The target is ribonuclease III from Planctomycetota, possibly a single domain of the protein.

Target sequence: MDAKWLLQVVARRAFGDTPRYFVLDELGPDHCKCFKAAAQLGDKRFPAAWGTSKADVEQKAAKNALAHIYGDPIPYPAE

Starting nanobody, numbered sequentially along the chain: QVQLQESGGGLVQAGGSLRLSCAASGSGFGINIMGWYRQAPGKQRELLASIVGKLITNYADSVKDRFTISRDNAKNTVYLQINSLKPEDTAVYYCNSFVLSPDQGEEDYWGQGTQVTVSS

Here is the predicted structure of the unmutated complex.
Amino acid sequence: MDAKWLLQVVARRAFGDTPRYFVLDELGPDHCKCFKAAAQLGDKRFPAAWGTSKADVEQKAAKNALAHIYGDPIPYPAE
Amino acid sequence: QVQLQESGGGLVQAGGSLRLSCAASGSGFGINIMGWYRQAPGKQRELLASIVGKLITNYADSVKDRFTISRDNAKNTVYLQINSLKPEDTAVYYCNSFVLSPDQGEEDYWGQGTQVTVSS
Repeated sequence: MDAKWLLQVVARRAFGDTPRYFVLDELGPDHCKCFKAAAQLGDKRFPAAWGTSKADVEQKAAKNALAHIYGDPIPYPAE
Repeated sequence: QVQLQESGGGLVQAGGSLRLSCAASGSGFGINIMGWYRQAPGKQRELLASIVGKLITNYADSVKDRFTISRDNAKNTVYLQINSLKPEDTAVYYCNSFVLSPDQGEEDYWGQGTQVTVSS
């Protein structure tokens, strides 16, 4: 299951919008970087996640957004 | 399959309030988004409010100060509180359930509608 795809469907249907992903922080040396990112819909920014690539962190951020939307525990807490 | 029944419409004076209800029955799997729409004669159906999961609501700009969507999961019912009603709010109000499932894809279910008429 592709979390970014599911979040895009939810965003389109509920908000008429497309989710955007923002890198909020980076950590580590260039060959071993971690990225902190969050998904955002309109003015609502969802809980951020850490990941080992931009692609990885965006999937984790989408999973956090879906969990937040449905009131489930955040699977990838950043704080 | 999901069946939806709206209620709570009627005739009300300008400045008044109504609480619309949408009772859902049947089964749907996957992501479920509930929404309220309205359609006045000769106009396109417009989205007024939606609720996704437990926490996330969205409102059309034209109604966001006056309308409130809420959900009672125990009763499987979605409500629309419509306050400070104006004659231009006169329309048939429809409940919608959008379901995204792995097997069926994207499906929309609609109720029959409830008439709201606002007199000046």

All structures here are predictions, and every effect on binding is computed from them rather than measured.

The first trial, Ser50Asp + Ile56Phe + Asn96Asp, leaves predicted binding about the same. It puts acids into the nanobody's CDR2 and CDR3 loops and an aromatic ring into CDR2. Neither the starting design nor this variant settles into a reliable position on the target, so there are no contacts to compare. The starting design remains the baseline.

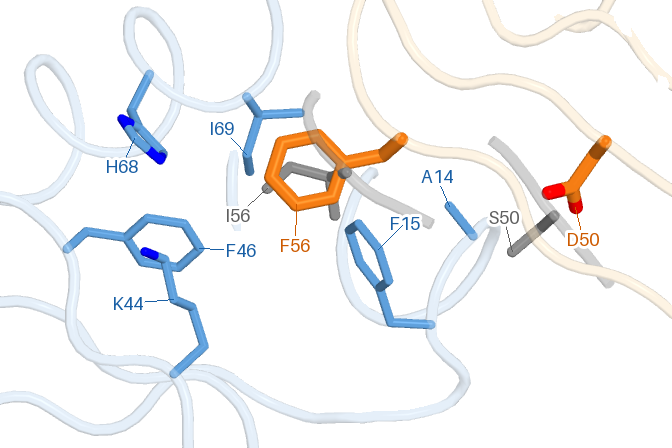
Ile56Phe and Ser50Asp with target residues including Ala14, Phe15, Lys44 and Phe46; in the close-ups, old side chains are gray, new ones orange and target residues blue. Here and below, any dashes link polar atoms that lie close in one sampled model; the text goes by what most predictions agree on, which may be fewer bonds.

With Ile33Tyr + Leu55Ile + Asn96Gln, the second trial also makes little difference to predicted binding. CDR1 gains a large aromatic side chain, while the changes in CDR2 and CDR3 are conservative. The model still cannot place the nanobody with confidence, and none of the three is kept.

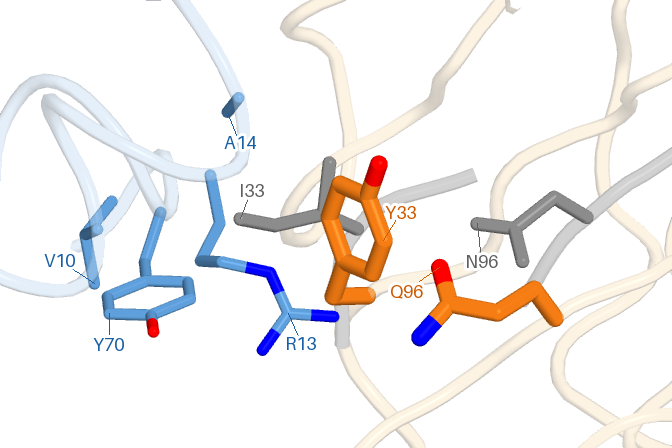
Ile33Tyr and Asn96Gln with the target's Val10, Arg13, Ala14 and Tyr70.

In the third trial, Ile33Phe + Asn96Trp + Phe98Leu + Leu100Ile gives a poorer predicted binder. Large rings arrive at binder positions 33 and 96, and two hydrophobic CDR3 residues change shape. With the binding mode uncertain both before and after, the decline cannot be traced to any contact, and the baseline stands.

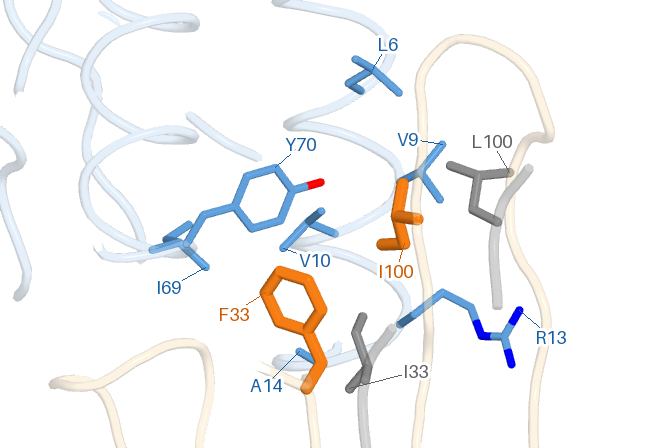
Leu100Ile and Ile33Phe with target residues including Leu6, Val9, Val10, Arg13 and Ala14.

The fourth trial tests Ile31Phe + Ile33Phe + Leu55Arg + Leu100Trp, which is predicted to bind more weakly. Three aliphatic side chains become aromatic and another becomes positively charged, yet no dependable complex emerges. Ile33Phe has now appeared in two poorer variants, which may count against a ring there, although it never came alone. The set is dropped.

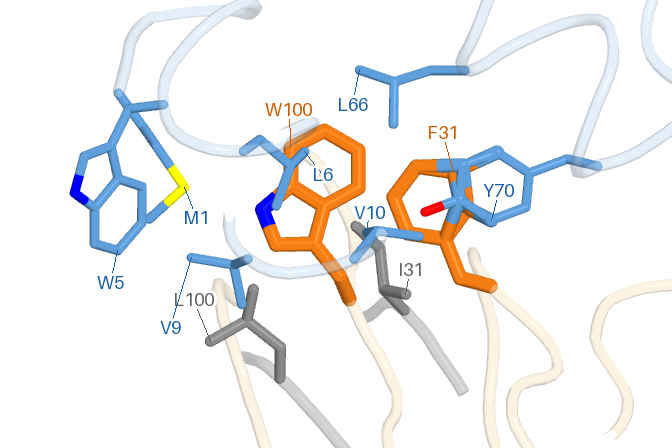
Ile31Phe and Leu100Trp with target residues including Trp5, Leu6, Val10, Leu66 and Tyr70.

Glu106Gln, the fifth trial, has no appreciable effect on predicted binding. It removes a negative charge from CDR3 while keeping the side chain's size. That alone is not enough to give the nanobody a defined place on the target, so the baseline is unchanged.

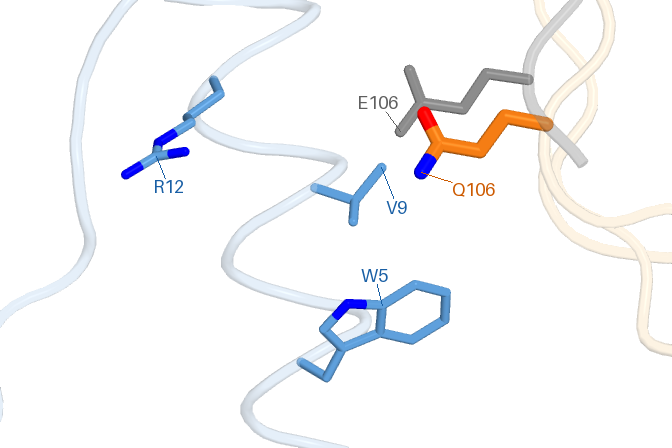
Glu106Gln with the target's Trp5, Val9 and Arg12.

In the sixth trial, Asn32Pro + Phe98Gly + Leu100Ile + Asp108Glu, the modelled interface deteriorates. Proline restricts the CDR1 backbone, and glycine strips a large hydrophobic side chain from CDR3. Either could be costly, but the placement is again too uncertain to tell. These substitutions are discarded.

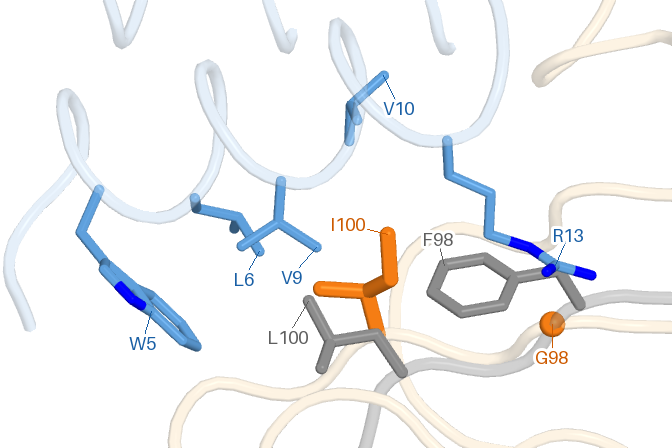
Leu100Ile and Phe98Gly with the target's Trp5, Leu6, Val9, Val10 and Arg13.

The seventh trial combines Gly28Ile + Phe29Ser + Ile33Val + Gln104Gly, and the modelled interface improves. The nanobody now adopts a confident binding mode. Its Val33, in CDR1, rests against Arg13 and Ala14 in a target helix. Gly104 only grazes the target's Met1, and Ile28 and Ser29 make no consistent contact.

Valine is one carbon smaller than isoleucine and may fit more easily against the helix, which would agree with the lack of progress from tyrosine and phenylalanine at this position. The other three substitutions could matter through loop shape, however, so the credit is shared. All four enter the new baseline.

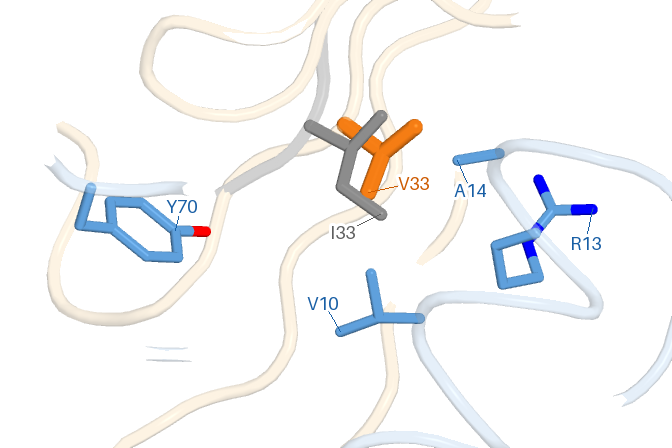
Ile33Val with the target's Val10, Arg13, Ala14 and Tyr70.

Ile56Thr + Asn58Leu + Phe98Glu, in the eighth trial, is predicted to bind far more weakly. In the baseline, the binder's Phe98 lies against target Val9 and Arg13. Its Asn58 packs against target Phe15 and hydrogen bonds to Lys44, which Ile56 just brushes. The variant loses its defined position altogether.

Leucine cannot make asparagine's side-chain hydrogen bond, and glutamate puts a charge where a ring covered nonpolar surface. Although glutamate might seem a natural partner for arginine, it is probably a poor neighbour for Val9. The individual costs cannot be separated, and the baseline stays.

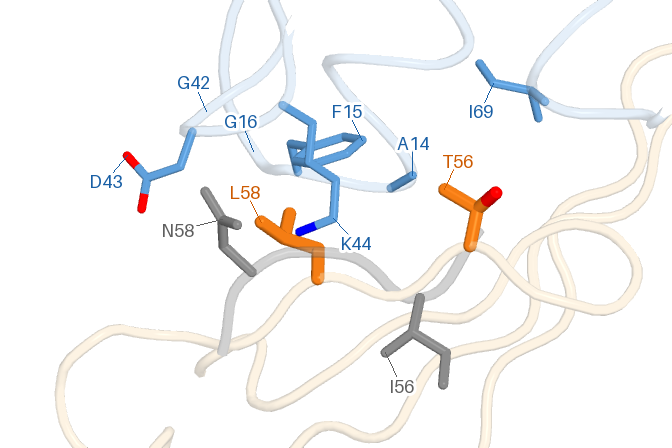
Asn58Leu and Ile56Thr, overlaid on the earlier design's pose, with target residues including Ala14, Phe15, Lys44 and Ile69.

The ninth trial, Leu55Tyr + Asn96Val + Gly104Ala, yields a much poorer predicted binder. Before the change, the nanobody's Leu55 nestles among target Phe15, Lys44, Phe46 and Ile69, while Asn96 lightly touches Arg13 and Gly104 lightly touches Met1. Afterwards the model finds no reliable arrangement. Tyrosine may be too large for the space leucine occupied, valine removes a polar group beside the target's arginine, and alanine limits the turns CDR3 can make. Any of these could contribute, and none is carried forward.

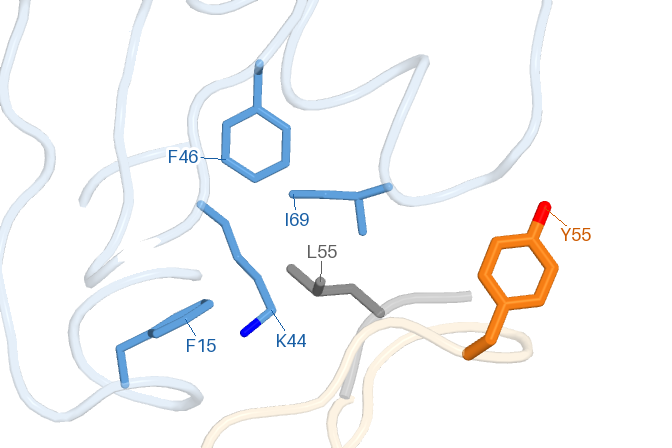
Leu55Tyr, overlaid on the earlier design's pose, with the target's Phe15, Lys44, Phe46 and Ile69.

The tenth trial brings Leu55Asp + Val99Ile + Glu106Gln + Glu107Tyr, and the nanobody is predicted to bind more tightly. Asp55 gives up all of leucine's packing, but its neighbour Ile56 now lies against target Phe46. The binder's Ile31 moves from target Tyr70 to Ile69, and its Val52 also leaves Tyr70. In CDR3, Gln106 packs against target Val9, where glutamate only skimmed Trp5 and Val9. Positions 99 and 107 have no persistent contact before or after.

Leu55 is evidently dispensable in this combination, perhaps because Ile56 takes over part of its role. A neutral glutamine may also sit more comfortably beside valine than a charged glutamate, though that substitution did nothing detectable alone in the starting design. The four together become the baseline.

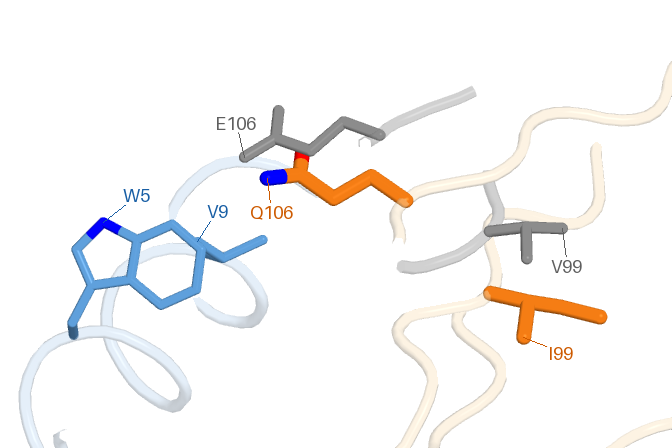
Glu106Gln and Val99Ile with the target's Trp5 and Val9.

Ser101Gln, the eleventh trial, makes a better predicted binder. Serine at this CDR3 position had no regular contact with the target, whereas the longer glutamine just reaches target Leu6. As the only substitution, it earns the credit, but so faint a contact hardly explains the gain. Gln101 joins the baseline.

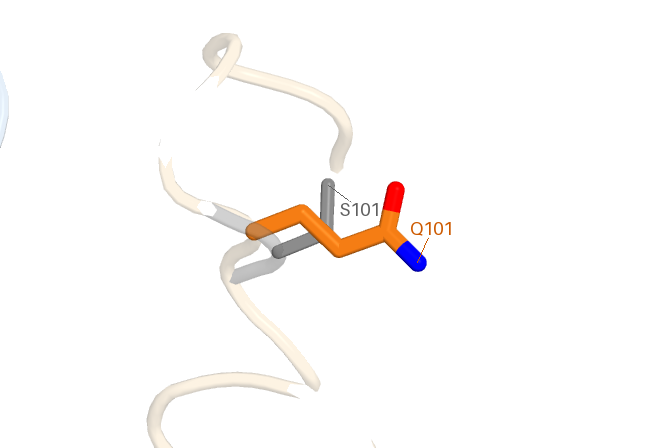
Ser101Gln, with no target residue near enough to be drawn.

With Ser50Thr + Thr57Ser + Gly105Arg in the twelfth trial, the modelled interface improves. Like the serine before it, the binder's Thr50 packs against target Ala14 and hydrogen bonds to its backbone. Position 57 still only grazes target Phe15, and position 105 has no stable contact as either glycine or arginine. The new packing appears elsewhere, between binder Ile31 and target Leu66. This suggests a small adjustment in how the nanobody sits, without showing which substitution causes it. All three are carried forward.

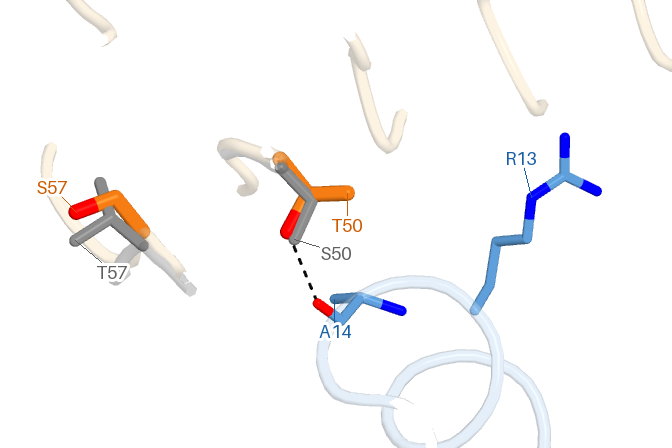
Ser50Thr and Thr57Ser with the target's Arg13 and Ala14.

The thirteenth trial is Ser57Gly, which is predicted to bind more weakly. This CDR2 position keeps its marginal contact with target Phe15, but over in CDR1, Ile31 loses target Leu66 and picks up Tyr70. Glycine may loosen the backbone between Ile56 and Asn58 enough to shift the whole nanobody. Together with the tenth and twelfth trials, this hints that Ile31 is better placed against Leu66 and Ile69 than against Tyr70. The baseline keeps Ser57.

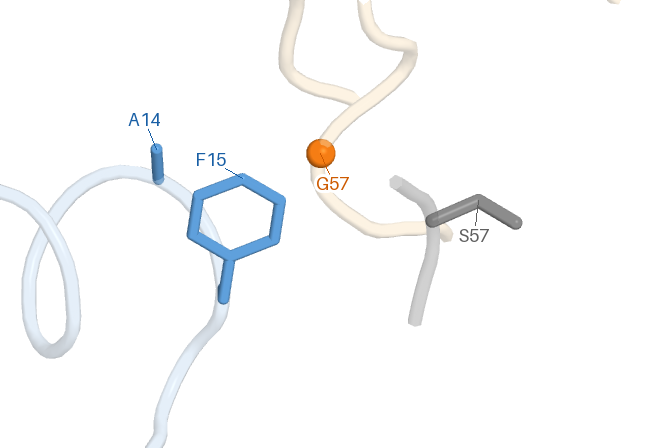
Ser57Gly with the target's Ala14 and Phe15.

For Thr50Ser + Ser57Thr + Pro102Leu + Asp103Ser, the fourteenth trial, predicted binding is essentially unchanged. The binder's Ser50 keeps the hydrogen bond and packing with target Ala14, and Thr57 keeps the light touch on Phe15. In CDR3, position 102 remains on the fringe of target Met1 and Leu6, and position 103 on the fringe of Met1. Serine and threonine thus look interchangeable at 50 and 57, unless the CDR3 changes mask a cost. The baseline is retained.

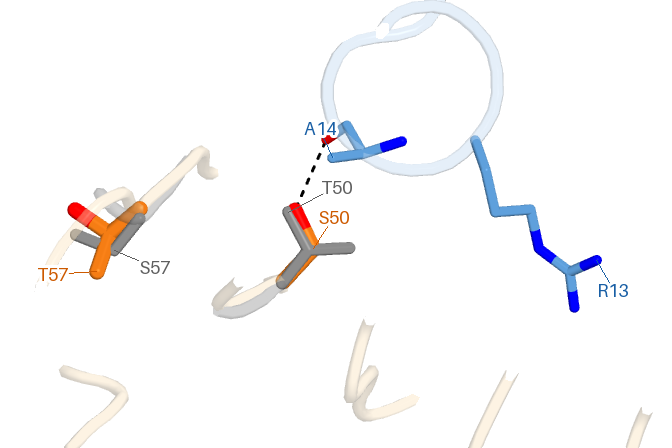
Thr50Ser and Ser57Thr with the target's Arg13 and Ala14.

In the fifteenth trial, Thr50Val + Phe98Trp + Pro102Arg + Asp108Val, the modelled interface deteriorates. The binder's Val50 still packs against target Ala14 but has no hydroxyl for the backbone hydrogen bond, and Val108 loses the salt bridge that aspartate made with target Arg13. Binder Ile31 also parts from Leu66, and Val33 from Ala14.

There are gains as well. The nanobody's Trp98 adds target Val10 to its contacts with Val9 and Arg13, its Val52 packs against Val10 and Ile69, and its Asp55 forms a salt bridge with Lys44. Arg102 brushes target Tyr70 along with Met1 and Leu6. The likely reading is that these do not make up for the polar anchors lost at Ala14 and Arg13. The variant is set aside.

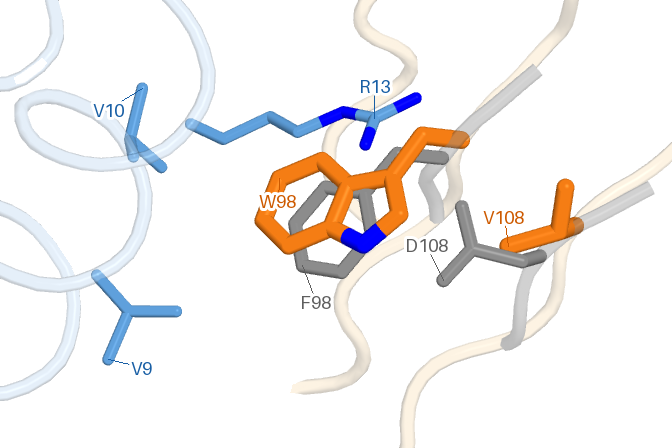
Phe98Trp and Asp108Val with the target's Val9, Val10 and Arg13.

Val33Thr + Asn96Val + Phe98Trp + Leu100Glu, the sixteenth trial, is a far poorer predicted binder. In the baseline, these binder residues all engage the same target helix: Val33 at Arg13 and Ala14, Asn96 through a hydrogen bond to Arg13, Phe98 at Val9 and Arg13, and Leu100 at Leu6 and Val9. The variant can no longer be placed with confidence.

Glutamate brings a charge to a hydrophobic patch, threonine adds a hydroxyl at a packing site, and valine cannot replace Asn96's hydrogen bond. Asn96Val was also part of the collapse in the ninth trial, which makes it a suspect, while Trp98 was compatible with a defined complex in the fifteenth. The baseline holds.

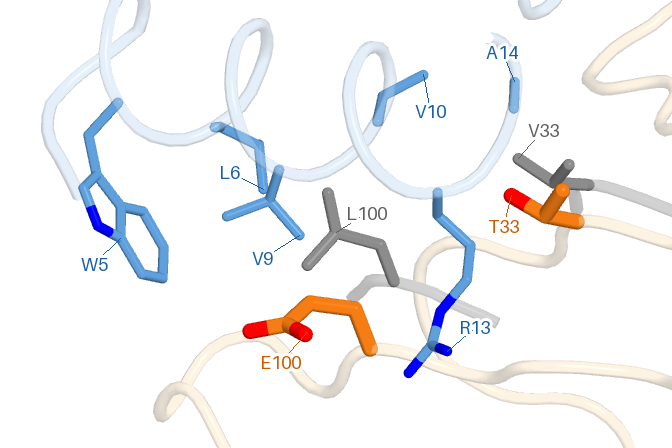
Leu100Glu and Val33Thr with target residues including Leu6, Val9, Arg13 and Ala14.

The best design overall comes from the twelfth trial. It carries Gly28Ile + Phe29Ser + Ile33Val + Ser50Thr + Leu55Asp + Thr57Ser + Val99Ile + Ser101Gln + Gln104Gly + Gly105Arg + Glu106Gln + Glu107Tyr. It has a confidently modelled interface and is a far better predicted binder than the starting nanobody.

Final sequence: QVQLQESGGGLVQAGGSLRLSCAASGSISGINVMGWYRQAPGKQRELLATIVGKDISNYADSVKDRFTISRDNAKNTVYLQINSLKPEDTAVYYCNSFILQPDGRQYDYWGQGTQVTVSS

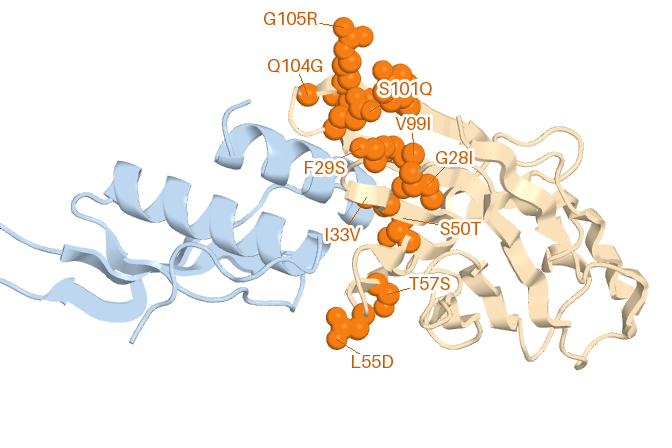
The final complex, with the target in pale blue, the binder in pale orange and side chains that differ from the start as orange spheres.

The predictions favor a binder that covers this target's hydrophobic helical surface with nonpolar side chains of moderate size. Binder Leu100 covers target Leu6 and Val9, Phe98 covers Val9 and Arg13, and a compact Val33 fits against Arg13 and Ala14. Ile31 bridges target Val10, Leu66 and Ile69, while Ile56 packs against Phe15 and the loop residues Lys44 and Phe46.

They also favor precise polar partners for target Arg13 and Ala14. Arg13 makes a salt bridge with binder Asp108 and a hydrogen bond with Asn96. The backbone of Ala14 hydrogen bonds to a small hydroxyl residue at binder position 50, either serine or threonine, and to Asn58, which also rests against target Phe15. At the edge of the interface, glutamine is preferred to serine at binder position 101.

The changes to avoid are glycine at binder position 57 and, on the less certain evidence of combined substitutions, acids at 98 or 100, bulky rings at 33, and nonpolar replacements at 50, 58, 96 or 108. In these models, extra packing is worth pursuing while the polar contacts to target Arg13 and Ala14 stay intact.